# Pairing with a Strand, Filling a Greasy Groove: A Minibinder for an Aldo-Keto Reductase

A strand lined by aliphatic side chains poses a double problem. A binder must satisfy the strand's backbone with hydrogen bonds while burying oily surface, and here charged and polar residues surround that surface. The target is the aldo-keto reductase IolS from Bacteroidota, and the binder is an 81-residue minibinder. Structures and outcomes alike are computed, not measured: each reported effect rests on how a structure prediction model rates the interface. Whether any design really binds is unknown.

Target, possibly one domain of the protein: MGTDYIDLYQIHWHDSTTPISETFEAVVKLIEQGKVRYAGVCNYSAAQMAEAEKTLNLASNQIPYSMVNRGIEEETLPYCIENNKGILAYSPLERGLLTGKITPGYQFQPGDHRANHKHFQAAFIERANRLLQKIKPIADEKGASLSQLVLRWTVEKPGITIALVGARNAGQSLQNAKAMDLELTPYEFDFIHKAVNEF

Starting design: DDDDDDDGDLVLLVRDPGKLSEGQMASALAAARQIVRPAGPDGVKLVIPPPDSPEAADSPPVRRYRAELDEIREEIRRLQR

The two are predicted to dock like this:
């Protein structure tokens, strides 16, 4: 086989403790050697991406995004759209919050770290469920679950290229995949978008 | 501490090619390849929607994009065996 280089795809996730220049100088050398074809980052701000791109052309940023976690819309999402960078939106169901199955009194199993997460406190769950109730009629009309509607909206959001969603078993994996069979009209997308903006 | 790959499957939902620019298509391919290799073979599912129209599906950039996504999908299947 003549190309060990194609076998090395790297996703570089990075926290703020490592200088951006040091990380990407190493990756540039791998690309120059033909060992890496593409580089991506995780959880980078627009400013961090712009700084990295003085040295290395980035393909993507893997970053959290959901109907109730939209912080990237201010700077990172516009940057990626303008500069043709991919966004891998992870946690689009907000670790299950956006399935419609979580109530303020939901009993988490021991060791489930969601129990202490800020998005799983009663007031936040109530806000999220109010949003889900506003959009549920669209899901019901289409014969789809809330999860499928949320996932389809996430992937259809301008600037999002891939949505990454976990599934605890093969049944959930199949149901999540069926989100891609769902079609949203421009009216339905705008209705959901307005409900999301009111969150 | 909020990894989406705690257990179970990871499902990659890929945006409709007819709604992406050529730059976005290239970025989506690169991103998909980056996830498939490091994440390992088990529990990864790549889902590509049907095209919005037959005409959009016939453009050379879209055909190339879908062919490359199909290659990645086949790679995932091979790794899951």
């Amino acid at each position: 086989m003549g190309t060990d280089y194609i076998d090395l795809y790297q996703i570089h996730w990075h926290d703020s403790t490592t200088p951006i220049s040091e990380t990407f100088e190493a990756v540039v050398k791998l690309i120059e050697q033909g060992k890496v074809r593409y580089a991506g980052v995780c959880n980078y701000s627009a400013a961090q991406m712009a700084e990295a791109e003085k040295t290395l052309n980035l393909a993507s940023n893997q970053i959290p995004y959901s109907m109730v976690n939209r912080g990237i819309e201010e700077e990172t999402l516009p940057y990626c759209i303008e500069n043709n960078k991919g966004i891998l939106a992870y946690s689009p169901l907000e670790r299950g919050l956006l399935t419609g199955k979580i109530t303020p009194g939901y009993q988490f199993q021991p060791g489930d770290h969601r129990a202490n997460h800020k998005h799983f406190q009663a007031a936040f769950i109530e806000r999220a469920n109010r949003l889900l109730q506003k959009i549920k009629p669209i899901a019901d009309e289409k014969g789809a679950s809330l999860s499928q509607l949320v996932l389809r909206w996430t992937v259809e959001k301008p600037g999002i290229t891939i949505a990454l969603v976990g599934a605890r078993n093969a049944g959930q994996s199949l149901q999540n995949a069926k989100a891609m069979d769902l079609e949203l009209t421009p009216y339905e997308f705008d209705f959901i978008h307005k409900a999301v903006n009111e969150f | 501490d909020d990894d989406d790959d705690d257990d179970g499957d990871l499902v990659l939902l890929v945006r409709d090619p007819g709604k992406l620019s050529e730059g976005q298509m290239a970025s989506a391919l690169a991103a998909a390849r980056q996830i498939v290799r490091p994440a390992g073979p088990d529990g990864v599912k790549l889902v590509i929607p049907p095209p919005d129209s037959p005409e959009a599906a016939d453009s050379p950039p879209v055909r190339r994009y879908r062919a490359e996504l199909d290659e990645i999908r086949e790679e995932i299947r091979r790794l899951q065996r």

In the starting model, binder strand 1 pairs its backbone with target Ala163, Val165 and Ala167. Binder Leu10, Leu12 and Leu13 cover aliphatic target residues, and binder helix 1 lies near target Tyr38, Asn84 and Leu88. This design is the first running best.

## 1. Arg15, Ala32, Arg33 and Gln34

The mutations are arginine 15 to isoleucine, alanine 32 to asparagine, arginine 33 to phenylalanine and glutamine 34 to tyrosine. Together they are predicted to be severely damaging, and the starting design stays the running best. Arg15, in the loop after strand 1, hydrogen-bonds through its side chain to the backbone of target Val155, Glu156 and Lys157; helix residue Gln34 does the same at Tyr38. The model finds no reliable placement for the variant. Isoleucine cannot make Arg15's side-chain hydrogen bonds, which may contribute.

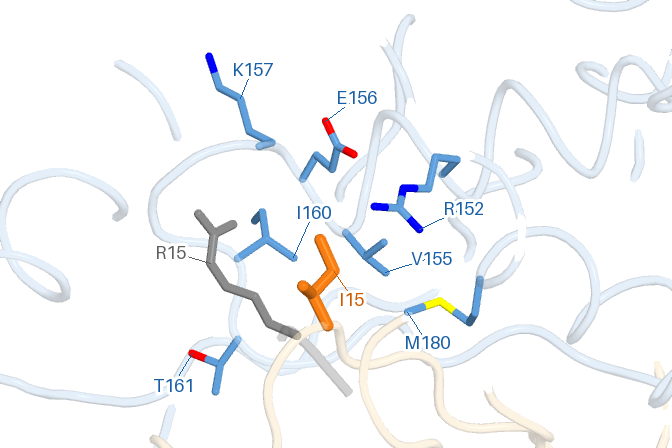
Arginine 15 to isoleucine, old side chain gray and new one orange, near target Val155, Glu156, Lys157 and Thr161 in blue. These views use one predicted model apiece and draw its polar contacts as dashes; the text counts only contacts that most of the models share.

## 2. Asp9 and Leu12

This design carries aspartate 9 to tyrosine and leucine 12 to methionine, both on strand 1. Predicted binding is essentially unchanged from the running best, and the mutations are not carried forward. Asp9 touches target Ser173; Tyr9 keeps the backbone pairing with Ala167 and spreads over Arg168, Asn169, Ala170 and Ser173. Met12 keeps Leu164 but loses Ile162, and binder Arg15 gives up its backbone bond with Thr161. The gains and losses perhaps offset each other.

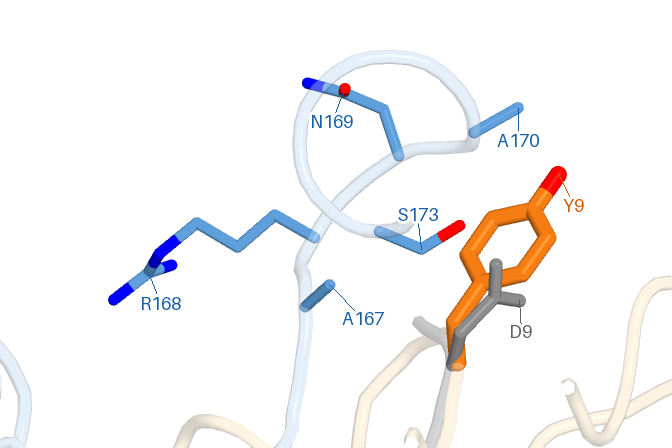
Aspartate 9 to tyrosine, near target Ala167, Arg168, Asn169, Ala170 and Ser173.

## 3. Asp9 and Lys19

Here aspartate 9 becomes glycine on strand 1, and lysine 19 becomes leucine in the following loop. The pair is predicted to be harmful, so the running best stands. Asp9 rests against target Ser173, while Lys19 forms a salt bridge with Glu156 despite having Arg152 nearby. The variant has no dependable modelled position. Glycine has no side chain to offer Ser173, a possible but unisolated cause.

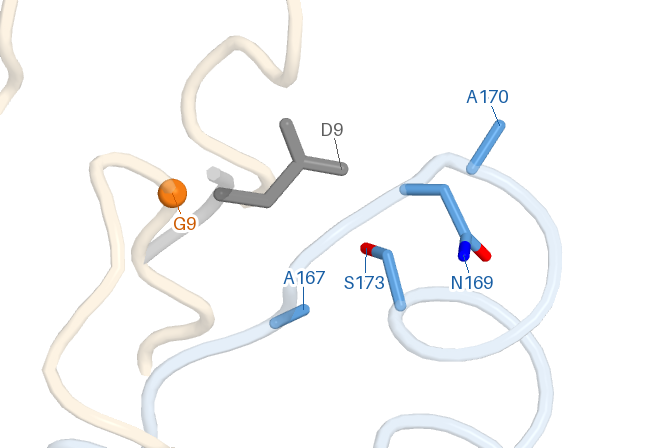
Aspartate 9 to glycine, near target Ala167, Asn169, Ala170 and Ser173.

## 4. Leu10, Leu13, Ala32 and Arg37

Four mutations come together: leucine 10 to alanine, leucine 13 to lysine, alanine 32 to tyrosine and arginine 37 to alanine. The design ranks far lower than the running best and is dropped. On strand 1, Leu10 covers target Leu164, and Leu13 sits among Leu151, Val155, Val165 and Met180. The helix residues Ala32 and Arg37 make only marginal contact. No trustworthy pose emerges, perhaps partly because lysine brings charge into Leu13's aliphatic surroundings.

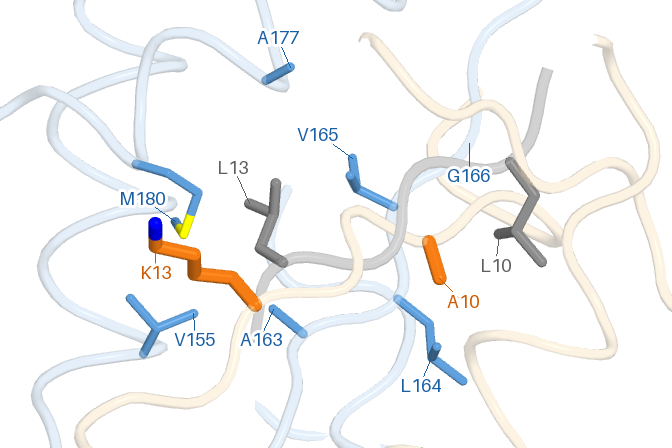
Leucine 10 to alanine and leucine 13 to lysine, near target Val155, Leu164, Val165 and Met180.

## 5. Lys19 and Val47

The mutations are lysine 19 to valine, in the loop, and valine 47 to isoleucine, on strand 2. The pair is predicted to be tolerated, with no real change, and the running best is retained. Val19 has no lasting contact, so the salt bridge with target Glu156 disappears. Ile47 still meets Ala177 but no longer Met180. The salt bridge therefore seems dispensable in this pairing, perhaps because the aliphatic character at position 47 survives.

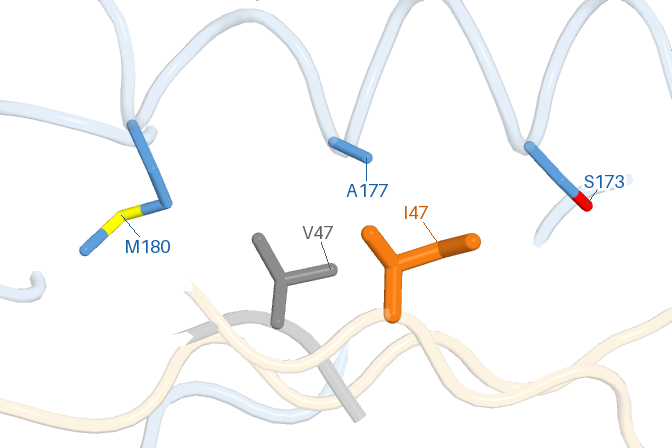
Valine 47 to isoleucine, near target Ser173, Ala177 and Met180.

## 6. Val14, Ser27, Arg33 and Arg37

This design combines valine 14 to alanine on strand 1 with three helix mutations: serine 27 to glutamine, arginine 33 to glutamate and arginine 37 to alanine. Predicted binding is reduced, and nothing is kept. Ser27's side chain hydrogen-bonds to the backbone of target Ala59, Asn84 and Gly86. Val14 and Arg37 only graze the target, while Arg33 lies near target Arg37, a like charge. The new interface is not confidently placed; glutamine's greater size at position 27 may be one burden.

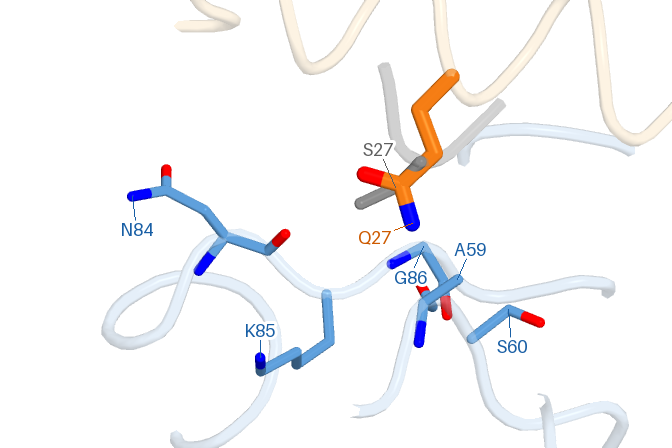
Serine 27 to glutamine, overlaid on the earlier design's pose, near target Ala59, Asn84, Lys85 and Gly86.

## 7. Leu13 and Val47

Leucine 13 becomes phenylalanine on strand 1, and valine 47 becomes serine on strand 2. The effect is predicted to be strongly harmful, leaving the running best in place. Leu13 contacts target Leu151, Val155, Val165 and Met180, and Val47 adds cover over Ala177 and Met180. The model cannot place the variant with confidence. Phenylalanine's bulk or serine's polarity could disturb this aliphatic patch, but the pair does not separate them.

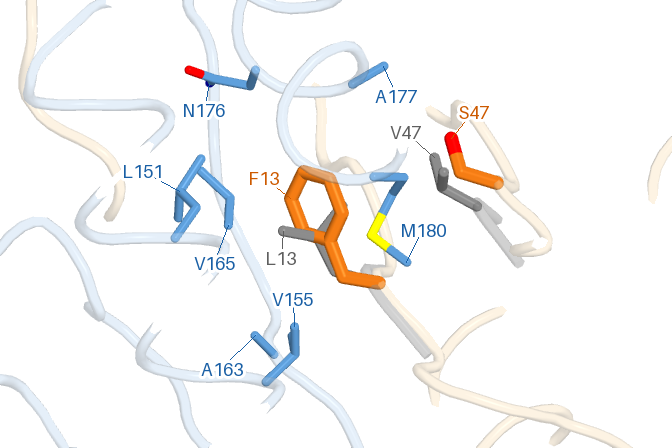
Leucine 13 to phenylalanine and valine 47 to serine, near target Leu151, Val165, Ala177 and Met180.

## 8. Leu10, Leu13, Gln24 and Arg33

The changes are leucine 10 to phenylalanine, leucine 13 to arginine, glutamine 24 to glutamate and arginine 33 to histidine. Predicted binding falls sharply, and the running best remains. The strand leucines cover target Leu164 and the patch around Val165 and Met180; helix residue Gln24 only skims Gly159 and Thr161. The modelled interface is unreliable. Arginine's charge suits Leu13's greasy neighbors poorly, which may explain part of the loss.

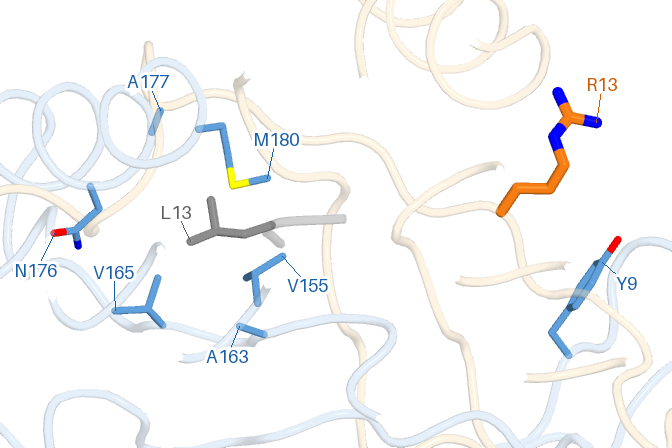
Leucine 13 to arginine, overlaid on the earlier design's pose, near target Val155, Val165, Ala177 and Met180.

## 9. Val11 and Leu12

Two adjacent strand 1 mutations are tried: valine 11 to isoleucine and leucine 12 to tryptophan. The design ranks far below the running best and is set aside. Val11 pairs its backbone with target Val165 and also touches Ser173, while Leu12 covers Ile162 and Leu164. The variant yields no firm pose. Tryptophan is much larger than leucine and may not fit there, though the larger isoleucine next door could also matter.

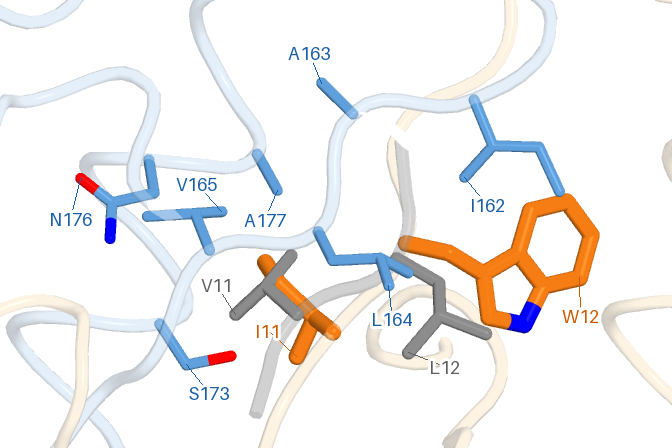
Valine 11 to isoleucine and leucine 12 to tryptophan, near target Ile162, Leu164, Val165 and Ser173.

## 10. Asp9, Lys45, Val47 and Ser53

This design joins aspartate 9 to tyrosine on strand 1, lysine 45 to threonine and valine 47 to alanine on strand 2, and serine 53 to aspartate in a loop. The set is predicted to be advantageous; it becomes the running best, and all four mutations are carried forward. Tyr9 spreads across target Ala167 through Ala170 and Ser173, while Ala47 retains Ala177 and Met180. Thr45 contacts the target weakly and Asp53 not at all. Tyr9's broad aromatic contact may help, but the set does not isolate it.

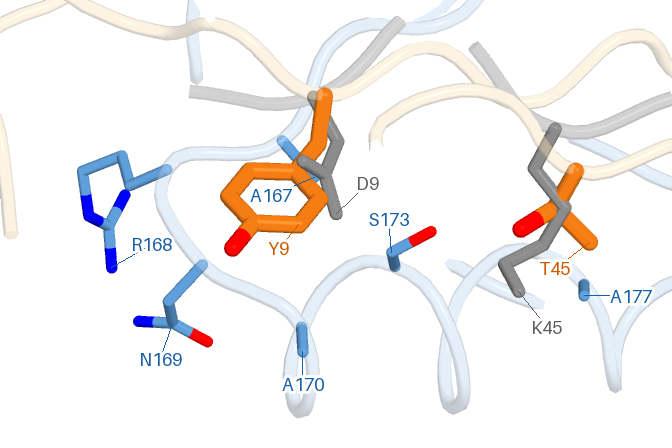
Aspartate 9 to tyrosine and lysine 45 to threonine, near target Arg168, Asn169, Ala170, Ser173 and Ala177.

## 11. Leu10 and Val14

Starting from that new running best, leucine 10 becomes lysine and valine 14 becomes leucine, both on strand 1. Predicted binding is improved again, so both mutations are kept. Lys10 gives up target Leu164 and barely meets Val165; Leu14 still covers Ile162. In the shifted pose, binder Leu12 regains Ile162 and Leu164, which it had lost in the previous design. That restored aliphatic contact may outweigh the loss at position 10, but the pair cannot be divided.

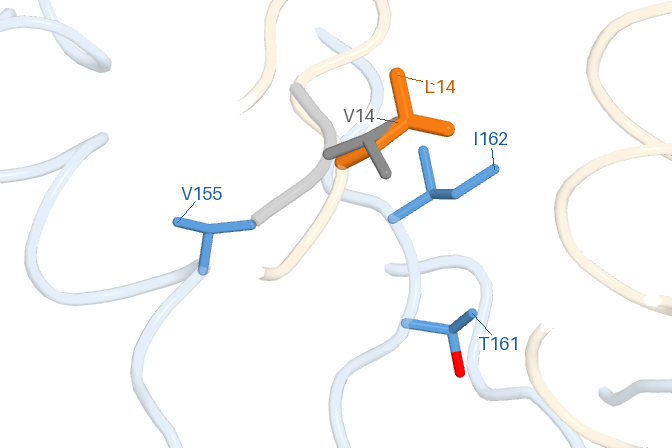
Valine 14 to leucine, near target Val155, Thr161 and Ile162.

## 12. Leu14 and Gln34

The mutations are leucine 14 back to valine on strand 1 and glutamine 34 to isoleucine on helix 1. Together they are predicted to be highly damaging, and the running best keeps Leu14 and Gln34. Val14 still touches target Ile162. Gln34, however, hydrogen-bonds through its side chain to the backbone of Asp7 and Leu8, whereas Ile34 makes no steady contact. Losing that polar anchor is a plausible cause.

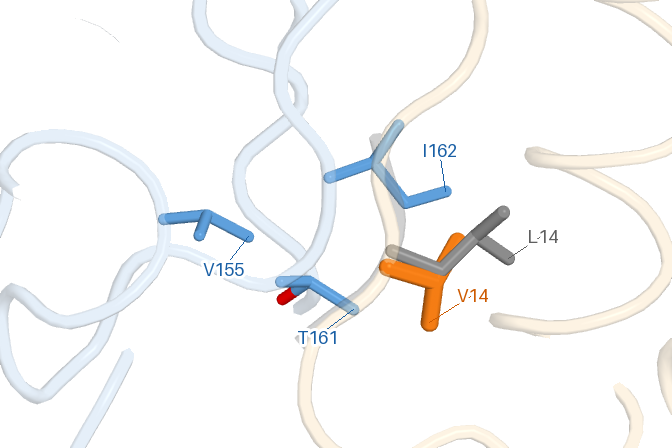
Leucine 14 to valine, near target Val155, Thr161 and Ile162.

## 13. Asp5 and Gln24

Aspartate 5 becomes tyrosine in the leading loop, and glutamine 24 becomes lysine on helix 1. The design ranks far lower, so neither is adopted. Position 5 is free of the target before and after. Lys24 actually gains contacts, hydrogen-bonding to target Asn84 and reaching Lys85, Gly86 and Thr161. These gains do not explain the drop; lysine's positive charge beside target Lys85 is one possible cost.

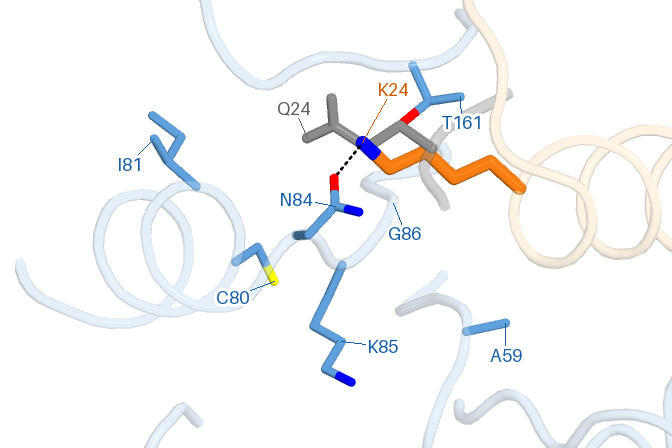
Glutamine 24 to lysine, near target Asn84, Lys85, Gly86 and Thr161.

## 14. Asp5 and Asp7

Both mutations lie in the leading loop: aspartate 5 to serine and aspartate 7 to isoleucine. They are predicted to be harmless, with no meaningful change, and the running best stays as it is. Residue 5 still has no steady contact. Asp7 lies against target Arg168, while Ile7 just reaches Ala167. The loop's negative charge appears to matter little here, perhaps because its contacts are so sparse.

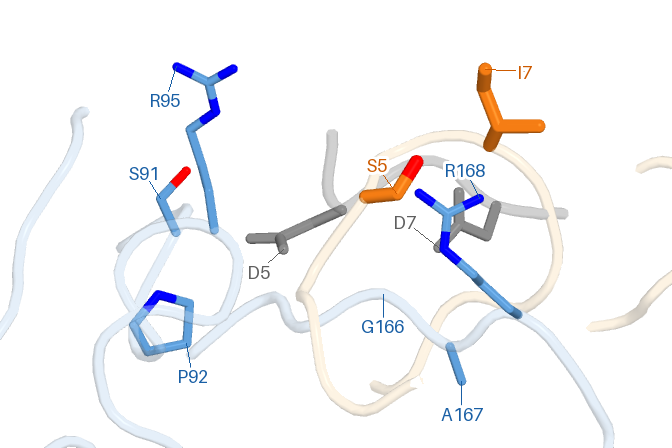
Aspartate 5 to serine and aspartate 7 to isoleucine, near target Arg95, Gly166, Ala167 and Arg168.

## 15. Leu13, Leu20, Gly23 and Ala31

The four mutations are leucine 13 to methionine, leucine 20 to phenylalanine, glycine 23 to proline and alanine 31 to leucine. Predicted binding is greatly reduced, and the running best is unchanged. Met13 keeps most of its aliphatic contacts, Phe20 still meets target Thr161, Pro23 touches Asn84, and Leu31 reaches beyond Leu88 to Leu8, Ser60 and Ile162. Yet binder Arg15 loses hydrogen bonds to Val155 and Thr161, a possible reason that local packing does not compensate.

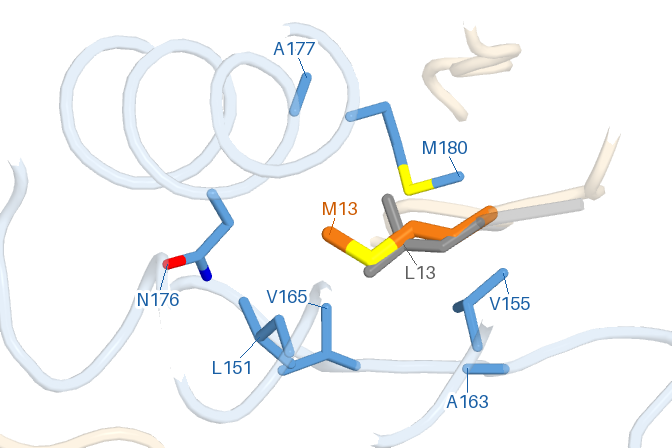
Leucine 13 to methionine, near target Leu151, Val165, Asn176 and Met180.

## The overall best

The best design is the one from the eleventh trial, predicted to bind far better than the starting design. It carries Tyr9, Lys10, Leu14, Thr45, Ala47 and Asp53.

Final design: DDDDDDDGYKVLLLRDPGKLSEGQMASALAAARQIVRPAGPDGVTLAIPPPDDPEAADSPPVRRYRAELDEIREEIRRLQR

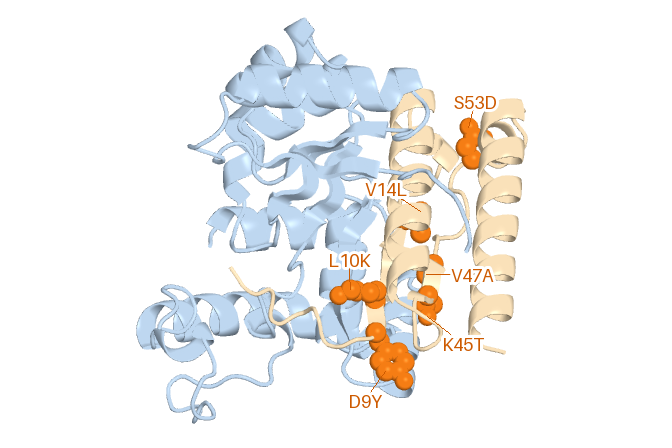
The whole final complex, target pale blue and binder pale orange, with side chains that differ from the start as orange spheres.

## What this target wants from a binder

The predictions favor a strand that pairs with target Ala163, Val165 and Ala167 and presents aliphatic side chains. Leu13 is the clearest case: lysine, phenylalanine, arginine and methionine all appear there only in much weaker designs, though never alone. Valine at 11 and leucine at 12 also look sound; methionine at 12 is tolerated alongside Tyr9, while tryptophan appears only in a failing pair. Leucine at 14 belongs to the best design, but its own contribution is unproven.

At position 9, the predictions favor tyrosine's broad contact over glycine, although tyrosine brings no gain when paired with Met12. Position 47 accepts valine, isoleucine or alanine; serine appears only in a poor combination.

Around this core, polar anchors seem worth preserving: Arg15 toward the backbone near target Val155, Ser27 toward Ala59, Gln34 toward Asp7 and Leu8, and Arg37 toward Asp7. Replacements at these positions occur only in weaker designs, always with other mutations. Gln24 also looks better left alone, since its glutamate and lysine variants both rank lower in company. Lys19 and the leading loop at positions 5 and 7 appear more permissive. Above all, the predictions advise against putting charge or extra bulk into the strand's aliphatic core, and against trading anchors for local contact.